The starting design is a 63-residue minibinder that lays two helices and their connecting loop against the crossover junction endodeoxyribonuclease RuvC from Bradymonadales.

Target sequence: MLVLGIDPGSRYTGYGVVRKNGSELVYVASGRINAARAGELSARLPVIYEGIREIIETYTPEQCAVESIFFAKNAMSSLKLGHARGVALLALSMADIPLSEYPPTSIKQAVAGHGHAKKDEVQQMVKLTLKLRGELAEDAADALAVAICHCQFAGFAERLR

Starting binder: DEEERRREEAFDAARKAYLNINMAAFGDLLAAVGPGGVLTPEQQREMERLQEQMKEARKRLLQ

Here is the predicted structure of the unmutated complex.
Amino acid sequence: MLVLGIDPGSRYTGYGVVRKNGSELVYVASGRINAARAGELSARLPVIYEGIREIIETYTPEQCAVESIFFAKNAMSSLKLGHARGVALLALSMADIPLSEYPPTSIKQAVAGHGHAKKDEVQQMVKLTLKLRGELAEDAADALAVAICHCQFAGFAERLR
Amino acid sequence: DEEERRREEAFDAARKAYLNINMAAFGDLLAAVGPGGVLTPEQQREMERLQEQMKEARKRLLQ
Repeated sequence: MLVLGIDPGSRYTGYGVVRKNGSELVYVASGRINAARAGELSARLPVIYEGIREIIETYTPEQCAVESIFFAKNAMSSLKLGHARGVALLALSMADIPLSEYPPTSIKQAVAGHGHAKKDEVQQMVKLTLKLRGELAEDAADALAVAICHCQFAGFAERLR
Repeated sequence: DEEERRREEAFDAARKAYLNINMAAFGDLLAAVGPGGVLTPEQQREMERLQEQMKEARKRLLQ
């Protein structure tokens, strides 16, 4: 099972691709989409959209996952999801592949074992989980964490079948 | 050579031990509760137990 994780951001959108083989997780790819050069937010949105579309075409993931913000009952908090996240969700949704969303605390809990894990701790556990050595860009590590988190939830569903 | 092989085997064993908890029982608990879900008192105790086991396994990886 090939999973694409996305960490949306208006300047940089991270992506990570992980293959789940039973209980084993295999690193496939990671990186970031650089939209910062496009200038204003409205010019960045097409860059994010096209970048995600190219990643889907390149890797043909079977499932995808995105980091979410826990929605308070406050509509203004929903507007702060950011245009980048909306564009990322649009690109993923139009690809007609299963899409899941995970809160930051759930991702941290899944990857590092507790929901209050620091960013460095999460990134370290991503490297250990995927057997990665050397430097890993922050946005890429965050996107890989989303993909790993999804693999845990997908693994449970597979075992029920 | 021999010592290097032993170190790699120890690391692989520690990594597998961590993942056998993280990707099985811990992942099952997270999936049963759902993202952002509220744990029952029983699930909270199980969560804490598994977190302690993973913390111990993780120490061997981070030596």

All structures and binding effects here come from computation rather than experiment. Along the binder's first helix, D12 pairs with target K131, while R15, Y18 and N22 hydrogen-bond to the target backbone, and M23, F26, L30 and A31 supply packing. The second helix reaches target Q109, G113, E121, M125 and L128. Each round alters the current lead, meaning the best design so far.

Q: Binder F26 rests against target Q109 and G113. What does the swap F26L do?

A: It is predicted to improve binding and becomes the current lead. L26 only grazes target Q152. Elsewhere, binder F11 meets target K131 and binder R15 gains a salt bridge to target E24, while binder L30 leaves target Q109 and A110. The smaller side chain may let the helix settle differently.

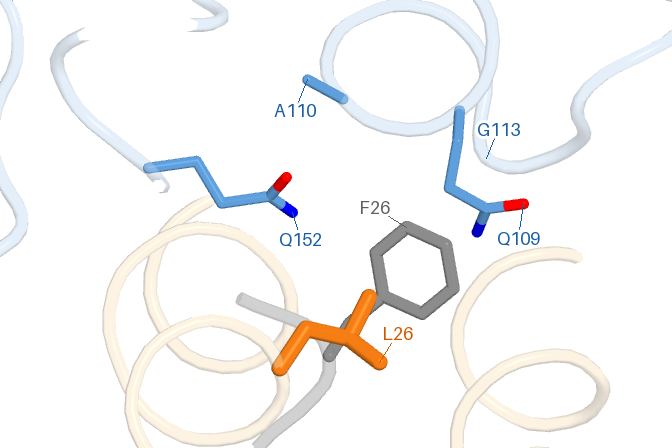
F26L near target Q109, A110, G113 and Q152, with the old side chain gray, the new one orange and target residues blue. Throughout, dashed lines are the polar contacts of just the one model drawn; the description keeps to bonds found in a majority of the models.

Q: Binder M23 nestles among target S23, L25, C151 and Q152. How does M23A fare?

A: It is a far poorer predicted binder, so M23 stays. No reliable bound arrangement emerges, probably because alanine is too short to cover this patch.

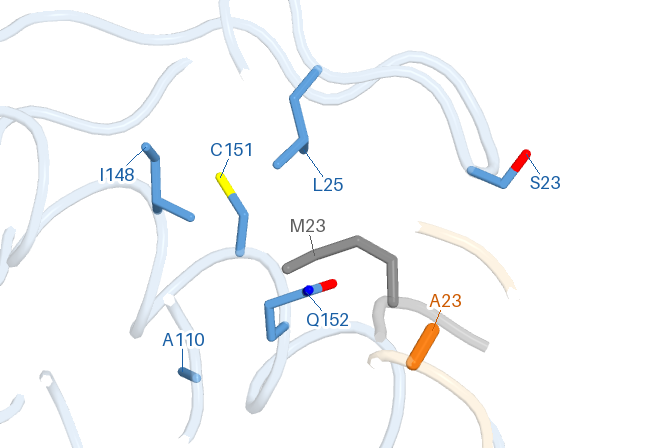
M23A beside target S23, L25, C151 and Q152.

Q: Binder N22 hydrogen-bonds to target Q152 and the backbone of target A110. What follows from N22M?

A: The swap is expected to hurt badly and is dropped. The binder cannot be placed with confidence. Methionine lacks the amide that likely anchors this spot.

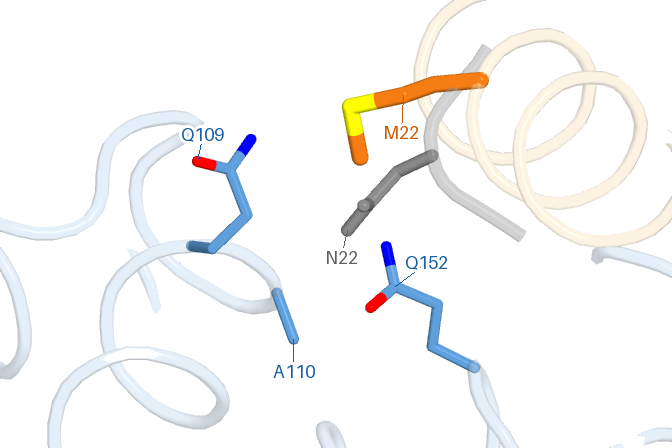
N22M laid onto the earlier pose, near target Q109, A110 and Q152.

Q: What if M23K puts lysine where methionine touches target S23, L25, C151 and Q152?

A: This is predicted to impair binding severely, and the lead stands. The pose becomes uncertain; partly burying a charge against target L25 and C151 is plausibly costly.

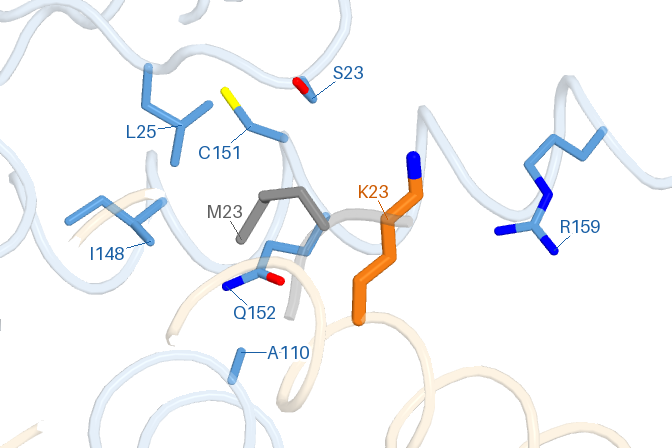
M23K with target S23, L25, C151, Q152 and R159.

Q: Binder M47, on the second helix, has no steady target contact in the current lead. What does M47K bring?

A: It gives a better predicted binder and is kept. K47 hydrogen-bonds to target Q109, although binder L30 and L61 lose contact with target Q152 and L128, respectively. A long side chain with a polar tip seems suited to reaching Q109.

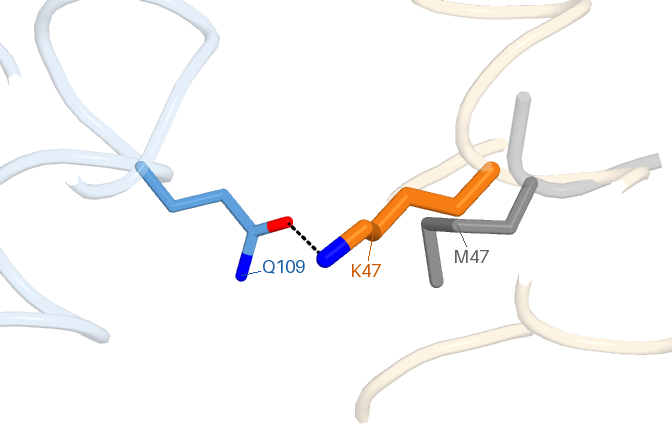
M47K beside target Q109.

Q: N22R replaces the asparagine bonded to target A110 and Q152 with arginine. What happens?

A: Predicted binding is greatly impaired, so N22 remains. R22 hydrogen-bonds to both old partners and to target V111 and T129, but the pose shifts and binder Y18 loses its bond to the target V111 backbone. Making room for arginine may cost more than its new bonds return.

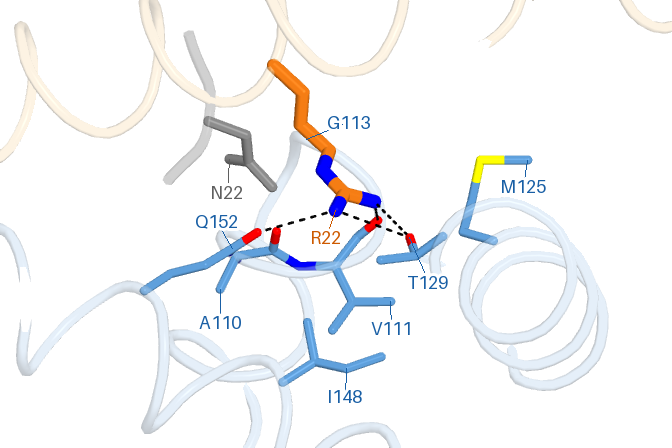
N22R among target A110, V111, T129 and Q152.

Q: How does M23L play out, with leucine replacing the methionine that lies on target S23, L25, C151 and Q152?

A: The variant is a much poorer predicted binder and is set aside. L23 touches the same residues, and binder M54 gains contact with target G113, so the contacts do not explain the loss. Perhaps branched leucine fits less closely than flexible methionine.

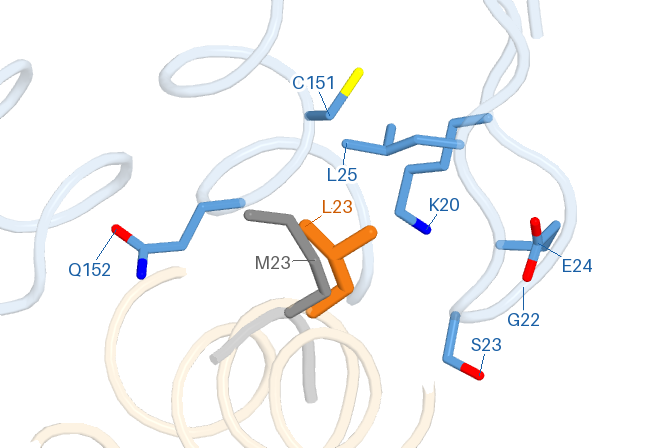
M23L against target S23, L25, C151 and Q152.

Q: Binder N22 bonds to target A110 and Q152, using its backbone as well as its side chain. What about N22P?

A: Proline is expected to hurt greatly and is not kept. No dependable pose results. The swap removes both the side-chain amide and the backbone NH, and may distort the helix.

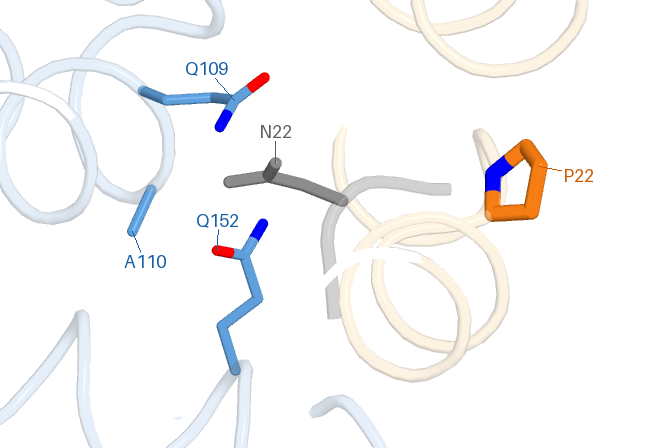
N22P overlaid on the earlier pose, with target Q109, A110 and Q152.

Q: Binder G34, in the loop, just brushes target F153. What is the effect of G34S?

A: The swap is predicted to impair binding sharply, so glycine stays. The binder's placement is unresolved. Such a faint contact hardly explains this, but the loop may need backbone angles that glycine adopts most easily.

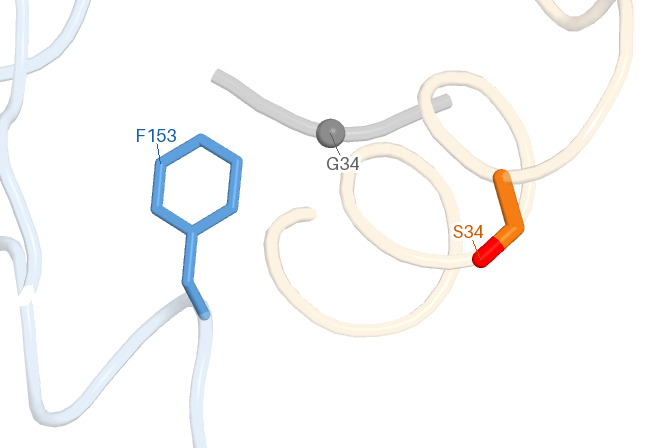
G34S laid onto the earlier pose beside target F153.

Q: Binder Y18 hydrogen-bonds to the backbone of target V111 and G113 and leans on target M125 and T129. How does Y18W compare?

A: It is expected to help and joins the current lead. W18 lies against target A112 and M125, without tyrosine's hydrogen bonds. Binder L19 now touches target E24, while binder L62 leaves target L128. The broader ring may pack well enough to outweigh the lost bonds.

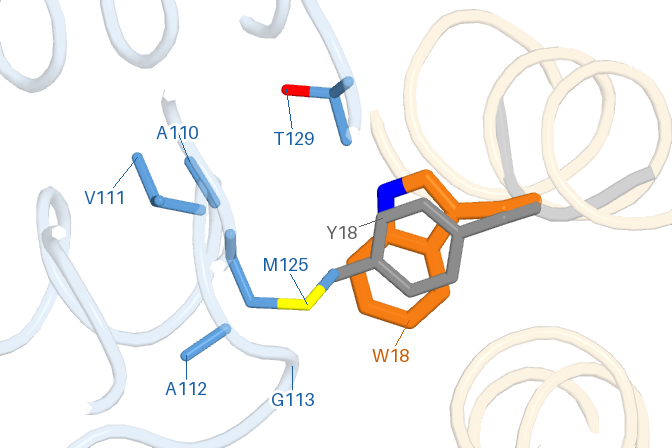
Y18W near target V111, A112, G113, M125 and T129.

Q: Binder D28 lies against target R159 in a salt bridge. What comes of D28N?

A: A far poorer predicted binder results, and D28 is retained. The complex has no trustworthy pose. Asparagine is similar in size but neutral, which suggests that the charge matters.

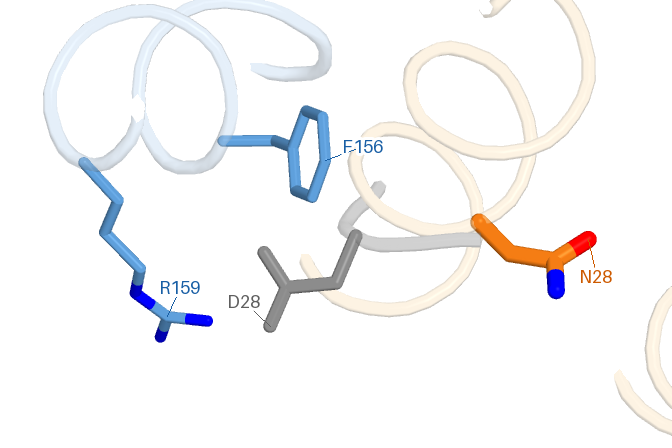
D28N overlaid on the earlier pose, near target F156 and R159.

Q: Binder N22 bonds to target A110 and Q152, while binder M23 covers target S23, L25, C151 and Q152. What do N22M and M23L do together?

A: The pair is expected to hurt severely and is discarded. No clear pose forms. Each swap fared badly alone, and neither appears to compensate for the other.

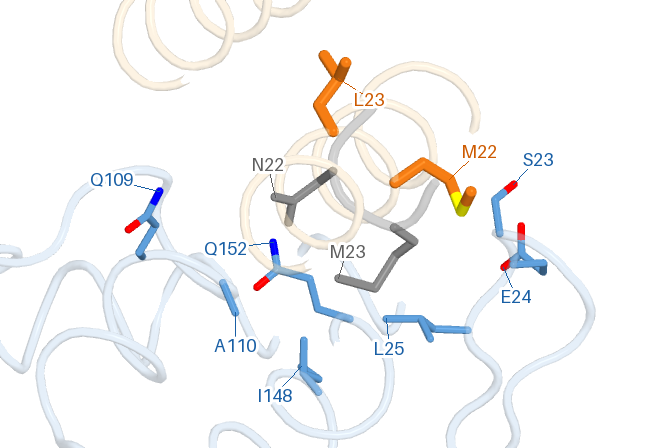
N22M and M23L laid onto the earlier pose, with target S23, L25, A110 and Q152.

Q: Binder A31 sits against target F153 and F156, and binder N22 still bonds to target A110 and Q152. What about N22L with A31R?

A: Together they are predicted to impair binding heavily, leaving the lead unchanged. The binder's position is uncertain. Losing the amide or crowding the phenylalanines could be responsible, and this round cannot separate the two.

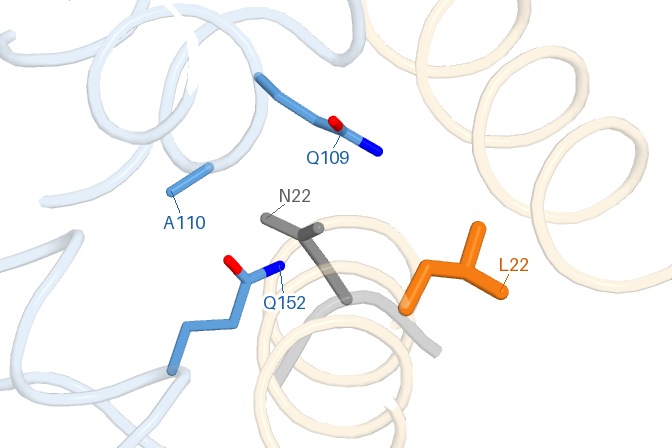
N22L overlaid on the earlier pose, beside target Q109, A110 and Q152.

Q: Binder R15 pairs with target E24, bonds to the backbone of target L25 and T129, and touches target K131. Binder A31 meets target F153 and F156. How do R15H and A31F fare?

A: They make a much poorer predicted binder, and neither is kept. No convincing pose is found. Histidine may fall short of arginine's partners, or phenylalanine may be too bulky, but neither swap is tested alone.

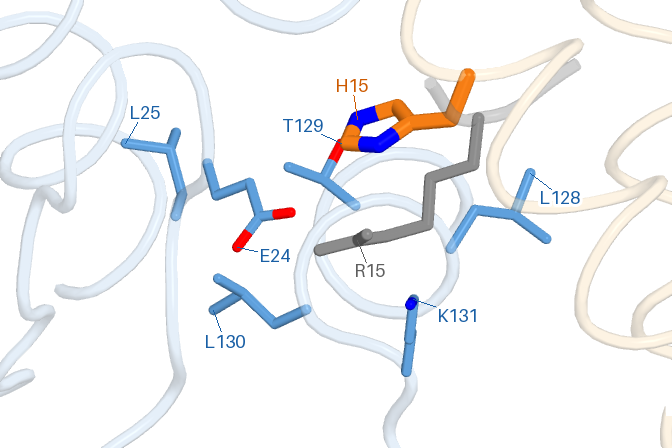
R15H with target E24, L25, T129 and K131.

Q: The current lead now carries K47 and W18, and its N22 still hydrogen-bonds to target A110 and Q152. What does N22M do in this setting?

A: Again it is expected to hurt badly, and asparagine stays. No reliable pose appears, which suggests that the intervening swaps cannot make up for the missing amide.

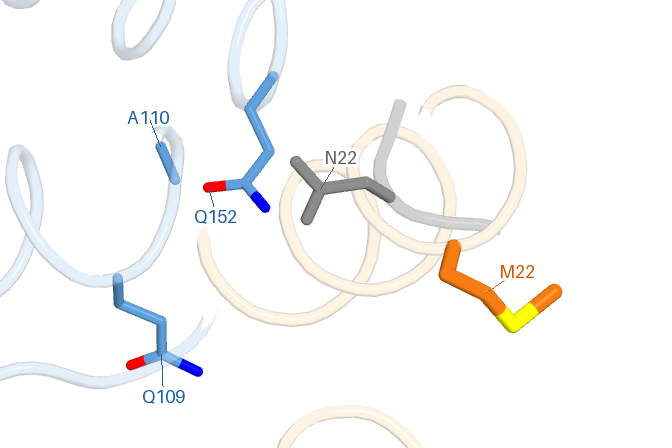
N22M laid onto the earlier pose, beside target Q109, A110 and Q152.

Q: Binder K16 has no lasting target contact, and binder A32 touches target F156. What happens with K16R and A32K?

A: The pair is predicted to improve binding, and both are carried forward. Neither new side chain holds a steady target contact, so the contacts offer no explanation, and neither swap can be credited individually.

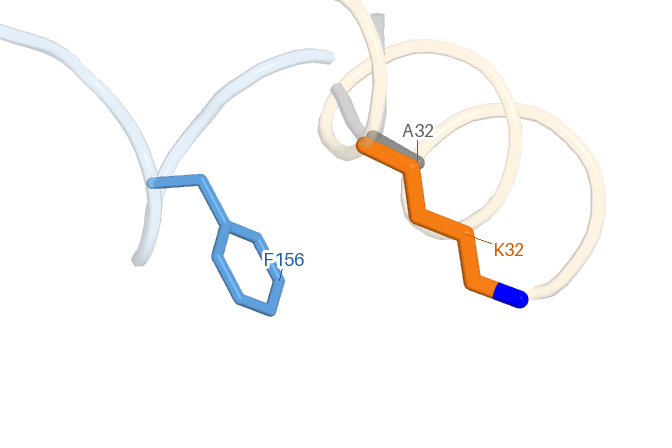
A32K near target F156.

Q: With R16 and K32 in place, binder M23 still rests on target S23, L25, C151 and Q152. How does M23L fare here?

A: It is once more a far poorer predicted binder, so methionine remains. This time the pose is uncertain too, consistent with a patch that is sensitive to side-chain shape.

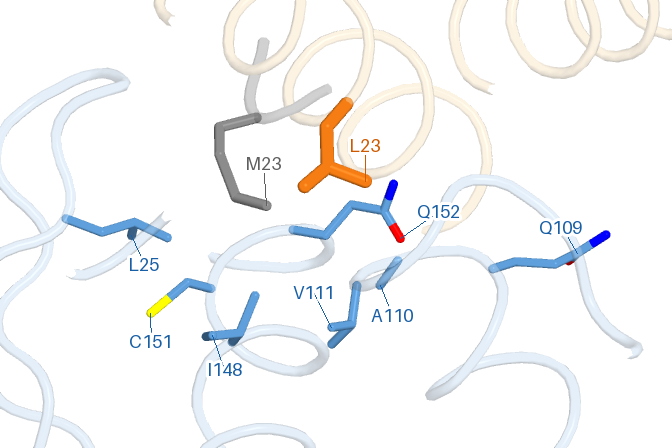
M23L overlaid on the earlier pose, near target L25, I148, C151 and Q152.

The best design overall carries K16R, Y18W, F26L, A32K and M47K. It is a far better predicted binder than the starting design, and its interface is modelled with confidence.

Final binder: DEEERRREEAFDAARRAWLNINMAALGDLLAKVGPGGVLTPEQQREKERLQEQMKEARKRLLQ

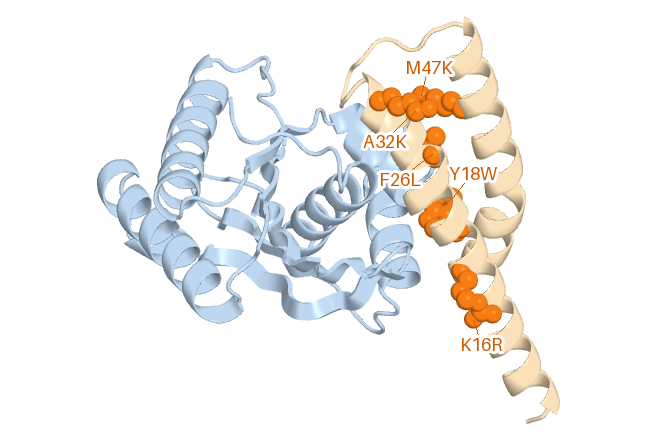
The whole final complex, with the target pale blue, the binder pale orange and the side chains that differ from the start as orange spheres.

For this target, the predictions favor an interface carried mainly by the binder's first helix. At its centre, asparagine at 22 hydrogen-bonds to target A110 and Q152, and methionine at 23 fits against target S23, L25, C151 and Q152. They also favor tryptophan over tyrosine at binder position 18, against target A112 and M125, and leucine over phenylalanine at 26. Aspartate at 28 and lysine at 47 are preferred, although their earlier links to target R159 and Q109 are not among the final contacts. A long, positive arginine at 15, reaching target E24, and a small alanine at 31, against target F156, look worth keeping, but were changed only in paired swaps. The same caution applies to binder R16 and K32.

The predictions argue against methionine, arginine or proline at binder position 22, against shortening, charging or branching the side chain at 23, against neutralizing D28, and against serine in place of the loop glycine at 34.